# Side-chain swaps in a nanobody against a clostridial vgr-related protein

The site on this putative vgr-related protein from Clostridia posed a problem of mixed chemistry. Its helices and loops placed hydrophobic side chains among charges of both signs, so a binder had to cover greasy surface without stripping water from charged groups that it could not pair.

Target sequence: MNELDKIKAGRFIKNNGRVLRTINILRYKYAKLTDTQYALDDMPENEMLDSVNYLTESEYIQLRDISSKTPATLADCEVDQLEAKLTDKGIKLLSGRLKDELVDI

Starting nanobody: EVQLVESGGGLVQPGGSLTLSCAASGFTVSDYDLAWYRQAPGKKRELVAAIEIRGIKYYMDSVKGRFTISRDNAKNSVYLQMNSLRAEDTAVYYCARLAYYPGGENSWGQGTLVTVSS

Computed backbone of the complex, before any changes:
């Protein structure tokens, strides 16, 4: 793995933890992805979306459409139509009861 | 015993500024997510701003760009800098230690009154 790949991997790991912790600020409520984006104003949108995708595919968060309140994906919806909440698995990850080498808590 | 003690509220004119302080005891502020909530008469308590354990700051839409949450770990304290105050910011402001997970109980201070009136 070259130096650029190592830097990108380290940033991805840090971003995953930052996105997860930001979504968790609201605890039991869904957080709009645009609010997450505002809170992480130093993170490019594409990097935030990469982290949201990883966290969703790993089942640490669940996404839904803000208007319909039904499950949704980044493939089918714009960022401003989506909100996220931690799953039970995401809570276990934050508490240290589950480990993921790709998430810096 | 966990305690949160707010101070710095008062009467201020529209466009003015105030700094709210929250002195914490019985826990270390750097170990928890912390927040300011507010409650206007007849309204539900609402989240204003939060600072998570590693420093990410969250704000409600109406205060973005006007309010800044911060903490001072050495003083075990949390602050809310409020600039460009408006009449609709009038409320009792509460400092909170946020529950670690959903369904847990927040710890609350007694509140400090902010009145924005000409």

All structures and binding changes here were computed by a predictive model, and none was measured. Residues are numbered sequentially along each chain, not by an antibody scheme.

At the start, the binder's second complementarity-determining loop, CDR2, lay against target Arg21, Ile25 and Leu26, while CDR1 and CDR3 met target Arg27. Each step made one swap in the reference, meaning the best design up to that point.

Step 1. Adding p.Tyr101Ile to the binder was predicted to weaken binding. In CDR3, the tyrosine had rested against target Ile91, whereas the variant could not be placed reliably on the target. Isoleucine is also hydrophobic, so the ring's shape or reach may have mattered more than greasiness alone.

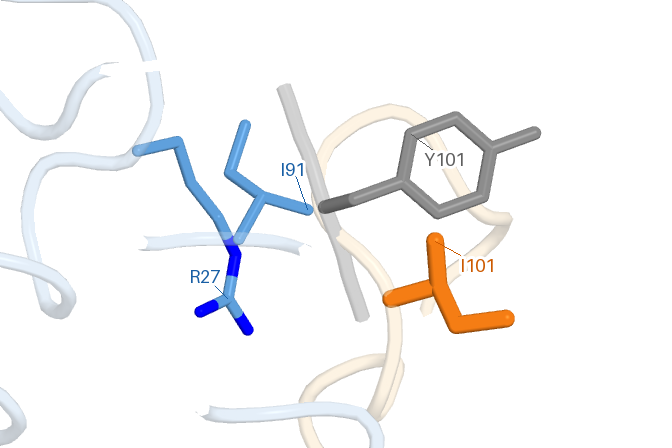
The p.Tyr101Ile swap near target Arg27 and Ile91, with the old side chain gray, the new one orange and target residues blue. Only one of the repeated predictions is pictured each time, with dashes for its possible hydrogen bonds; some don't hold up in repeat predictions, and the text doesn't count them.

Step 2. The p.Glu52Ser complex was modelled as less tightly bound than the reference. This CDR2 glutamate had formed a salt bridge with target Arg21 and lain against both that residue and Ile25. Serine, which gave no dependable binding geometry, presumably lacked the charge and length for those jobs.

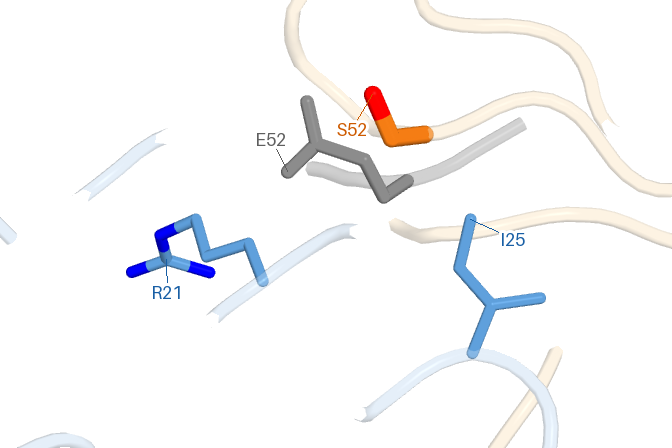
The p.Glu52Ser swap beside target Arg21 and Ile25.

Step 3. Against the reference, p.Tyr59Leu lost on predicted affinity. The CDR2 tyrosine had only grazed target Tyr38, yet with leucine the arrangement of the complex became uncertain. So faint a contact did not explain the loss.

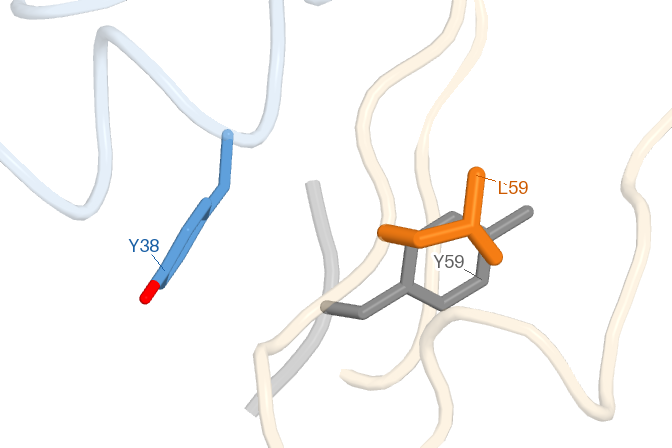
The p.Tyr59Leu swap near target Tyr38.

Step 4. Introducing p.Tyr58His was expected to loosen binding, leaving the starting design as the reference. In CDR2, Tyr58 had pressed against target Ile25, Leu26 and Asp35 and hydrogen-bonded to the aspartate. The variant had no trustworthy placement. Histidine's smaller, more polar ring was probably a poorer cover for the hydrophobic part of this patch.

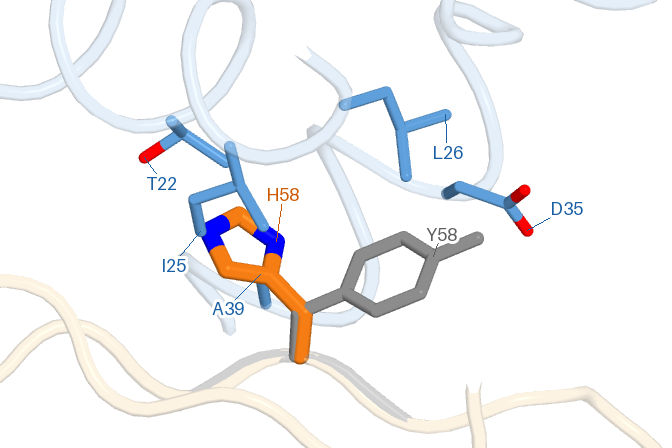
The p.Tyr58His variant laid onto the earlier design's pose, with target Thr22, Ile25, Leu26, Asp35 and Ala39.

Step 5. The p.Asp33Asn variant was predicted to bind more tightly and became the reference. The CDR1 aspartate had made a salt bridge with target Arg27, while asparagine merely brushed target Asn24 and Ile25. Elsewhere, binder Tyr100 gained contact with target Leu94. A salt bridge does not always repay the cost of taking a charge out of water, which may be why a neutral residue of similar size did better.

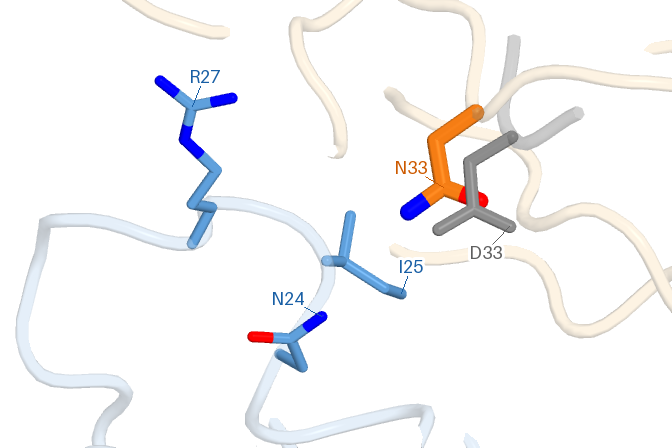
The p.Asp33Asn swap among target Asn24, Ile25 and Arg27.

Step 6. On computed affinity, p.Tyr58Asn lost heavily to the new reference. It removed the CDR2 ring that had covered target Ile25 and Leu26 and bonded to Asp35, and no convincing complex emerged. Asparagine can form hydrogen bonds, but it likely offered too little reach and nonpolar surface.

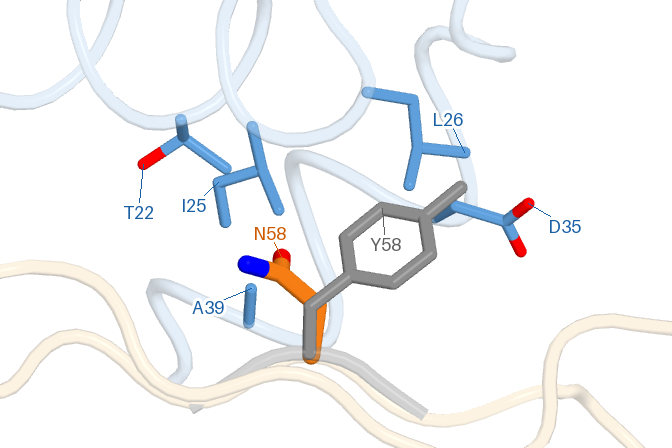
The p.Tyr58Asn variant overlaid on the earlier design's pose, with target Thr22, Ile25, Leu26, Asp35 and Ala39.

Step 7. Adding p.Ile53Tyr was predicted to tighten binding, and the swap was carried forward. Isoleucine at this CDR2 position had made no consistent contact, but tyrosine settled against target Arg21. Binder Tyr100 meanwhile lost its contact with target Leu94. Aromatic rings pack well on arginine's long chain and flat charged end, a plausible source of the gain.

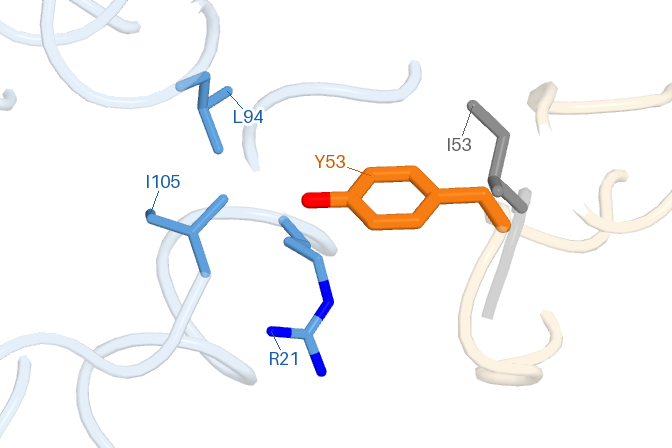
The p.Ile53Tyr swap with target Arg21, Leu94 and Ile105.

Step 8. The p.Ala50Arg complex was modelled as far less tightly bound than the reference. The small CDR2 alanine had made glancing contact with target Ile25, and the arginine variant found no reliable fit. A long, positive side chain may have been hard to accommodate beside that hydrophobic residue.

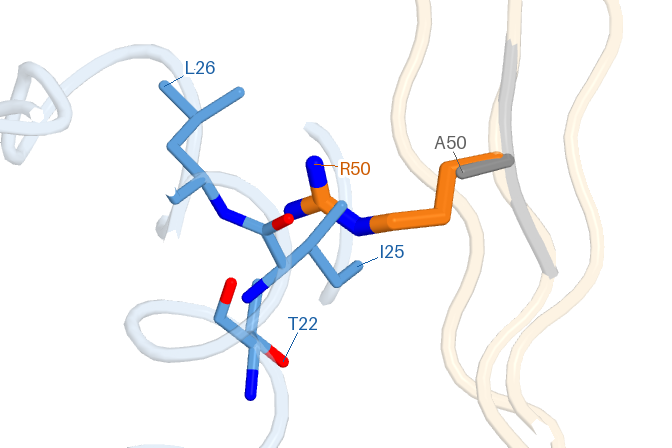
The p.Ala50Arg variant laid onto the earlier design's pose, with target Thr22, Ile25 and Leu26.

Step 9. Against the reference, p.Tyr100Lys won by a wide margin on predicted affinity and was kept. By then the CDR3 tyrosine had no stable partner, whereas lysine hydrogen-bonded through its backbone to target Arg27. Binder Tyr58 lost its hydrogen bond to target Asp35, and binder Pro102 its contact with target Tyr28. Because the new bond used the main chain, the benefit may have come from a better-seated loop, though the contacts did not account for its size.

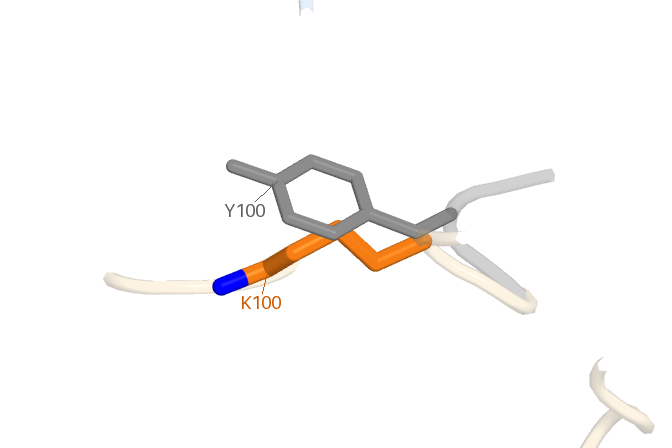
The p.Tyr100Lys swap, with no target residue close enough to be drawn.

Step 10. Introducing p.Tyr101Ser was expected to make binding much weaker. The tyrosine had only skimmed target Arg27 in this reference, and serine made a backbone hydrogen bond to target Tyr28, so the contacts left the drop unexplained. Since isoleucine had also fared badly here, the ring may have helped to shape CDR3.

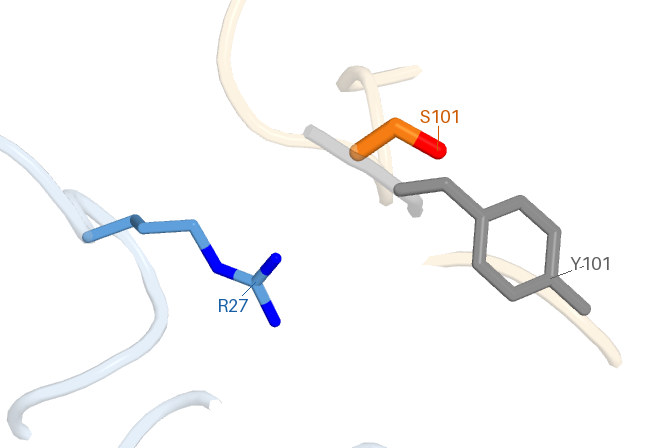
The p.Tyr101Ser swap near target Arg27.

Step 11. The p.Tyr58Thr variant was computed to bind less tightly than the reference. Threonine still met target Ile25 but no longer reached Leu26 or Asp35, and binder Asp61 lost its salt bridge with target Lys32. In exchange, binder Asn33 hydrogen-bonded to the backbone of target Ile25, while binder Leu47 and Ile56 met target Leu26 and Thr22, respectively. These scattered gains apparently could not make up for the broad ring and the lost charge pair.

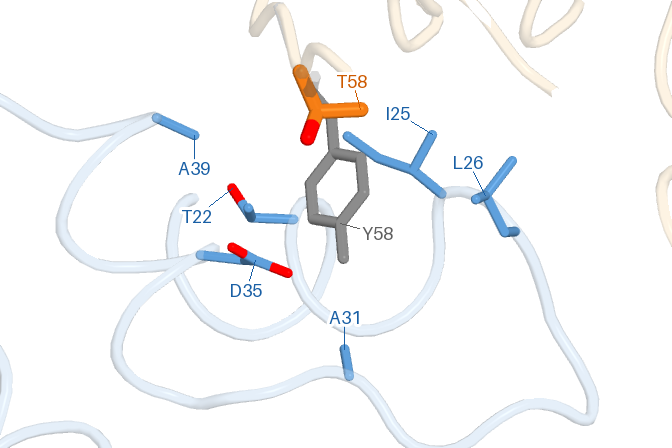
The p.Tyr58Thr swap with target Thr22, Ile25, Leu26, Ala31, Asp35 and Ala39.

Step 12. On predicted affinity, p.Asn33His fell far behind the reference. Asparagine's light touch on target Asn24 and Ile25 gave way to a hydrogen bond with Asn24, and binder Ile56 gained contact with target Thr22. Those additions did not explain a loss. Perhaps this CDR1 position suited a residue that was compact as well as neutral.

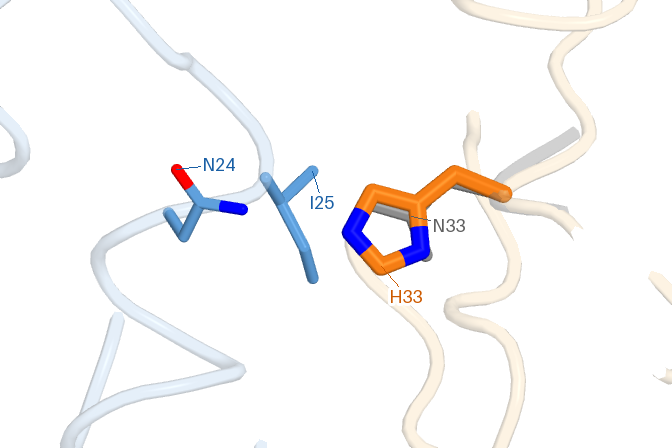
The p.Asn33His swap beside target Asn24 and Ile25.

Step 13. Adding p.Glu52Asp was predicted to weaken binding greatly. Aspartate preserved the salt bridge with target Arg21 but gave up glutamate's packing against Arg21 and Ile25, although binder Tyr58 regained its hydrogen bond to target Asp35. Together with the serine result, this suggested that charge alone was insufficient and that glutamate's extra methylene supplied useful reach and surface.

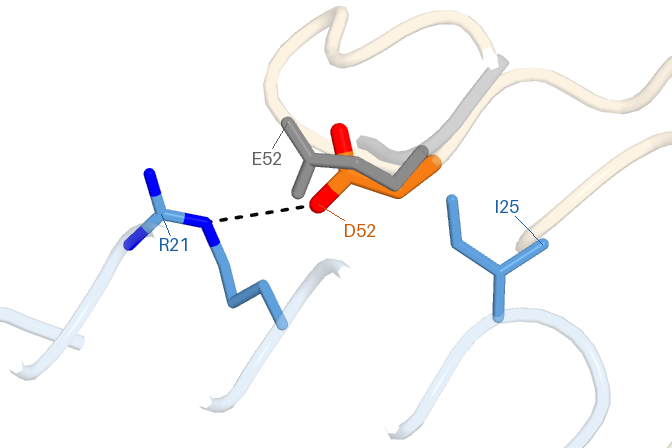
The p.Glu52Asp swap beside target Arg21 and Ile25.

Step 14. The p.Ile56Trp complex was modelled as much more weakly bound than the reference. This CDR2 isoleucine had nestled against target Arg18 and Leu40, and with tryptophan the binder's position was left in doubt. The indole was probably too bulky for the space.

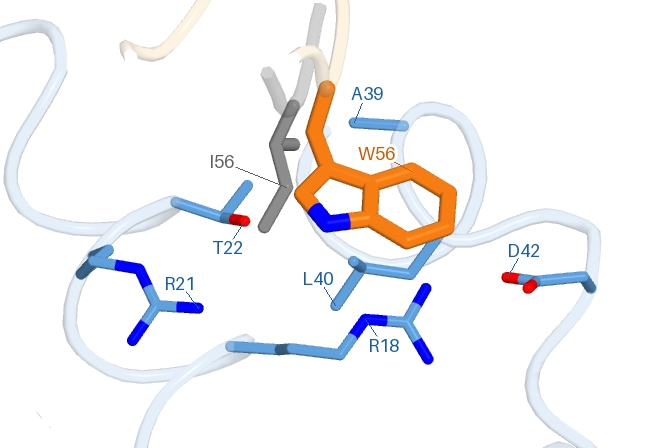
The p.Ile56Trp swap with target Arg18, Arg21, Thr22, Ala39, Leu40 and Asp42.

Step 15. Against the reference, p.Arg54Leu lost badly on computed affinity. In CDR2, Arg54 had formed a salt bridge with target Asp104, hydrogen-bonded to the backbone of Ile105, and leaned on Ile105 and Arg21. Leucine retained only the contact with target Arg21. Arginine's hold on the end of the target chain seemingly outweighed any repulsion from that nearby positive charge.

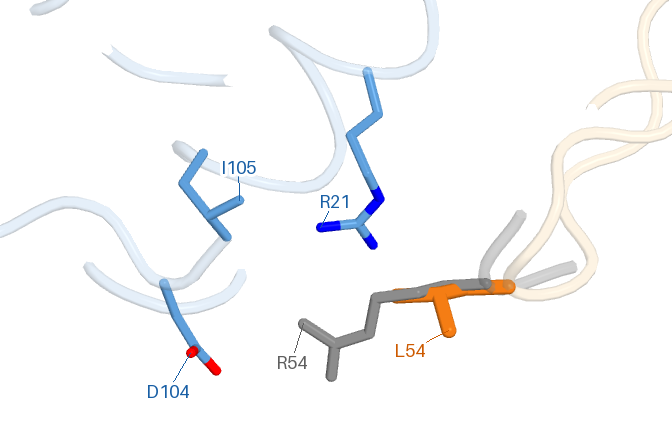
The p.Arg54Leu swap among target Arg21, Asp104 and Ile105.

Step 16. Introducing p.Arg54Trp was expected to weaken binding sharply, and the reference stood. The swap removed the arginine that had engaged target Asp104 and Ile105, and no credible docking resulted. As with leucine, hydrophobic bulk appeared to be no substitute for a positively charged hydrogen-bond donor.

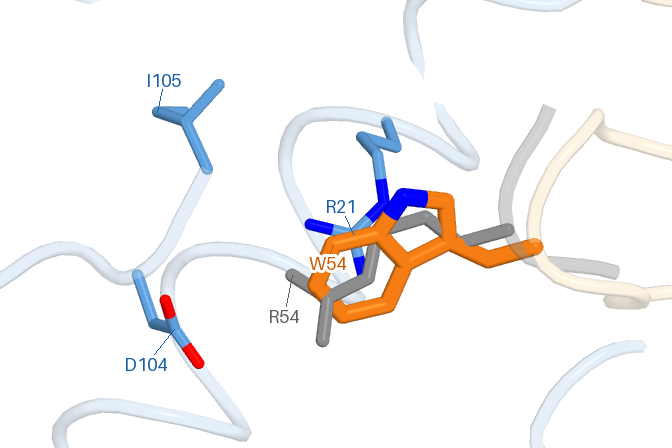
The p.Arg54Trp swap among target Arg21, Asp104 and Ile105.

The best design of the series was p.Asp33Asn + p.Ile53Tyr + p.Tyr100Lys. Its interface was modelled with confidence, and its predicted binding was far stronger than that of the start.

Final nanobody: EVQLVESGGGLVQPGGSLTLSCAASGFTVSDYNLAWYRQAPGKKRELVAAIEYRGIKYYMDSVKGRFTISRDNAKNSVYLQMNSLRAEDTAVYYCARLAKYPGGENSWGQGTLVTVSS

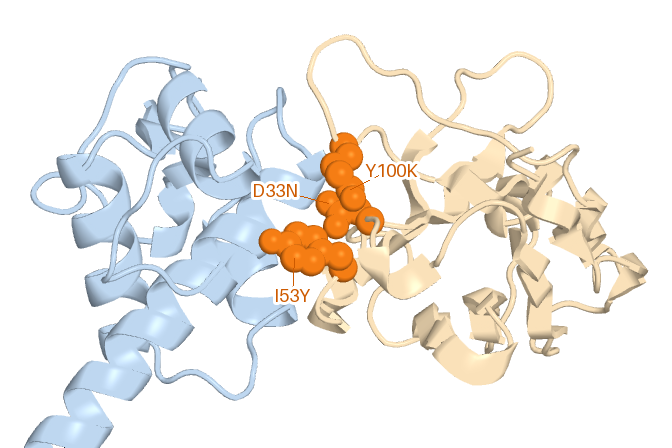
The whole final complex, with the target pale blue, the binder pale orange and side chains that differ from the start as orange spheres.

For this target, the predictions favored an interface carried by CDR2. Binder Glu52 supplied a long acidic side chain for target Arg21, and binder Tyr53 laid a ring against the same residue. Binder Arg54 gave target Asp104 a positive partner, binder Ile56 offered moderate hydrophobic bulk to target Arg18 and Leu40, and binder Tyr58 spread across target Ile25, Leu26 and Asp35. Framework residues Asp61, Lys64 and Gly65 added polar contacts with target Lys32, Asp35 and Tyr38, respectively, and binder Pro102 rested on target Ile91, though none of these was varied.

Elsewhere in the binder, the predictions preferred compact, neutral Asn33 and a lysine at position 100, and favored keeping Ala50, Tyr59 and Tyr101 despite their faint contacts. They argued against shortening Glu52, trading Arg54 for a hydrophobic residue, shrinking Tyr58, or adding bulk at positions 33, 50 and 56. A salt bridge kept or a hydrogen bond gained was, by itself, a poor guide to predicted affinity.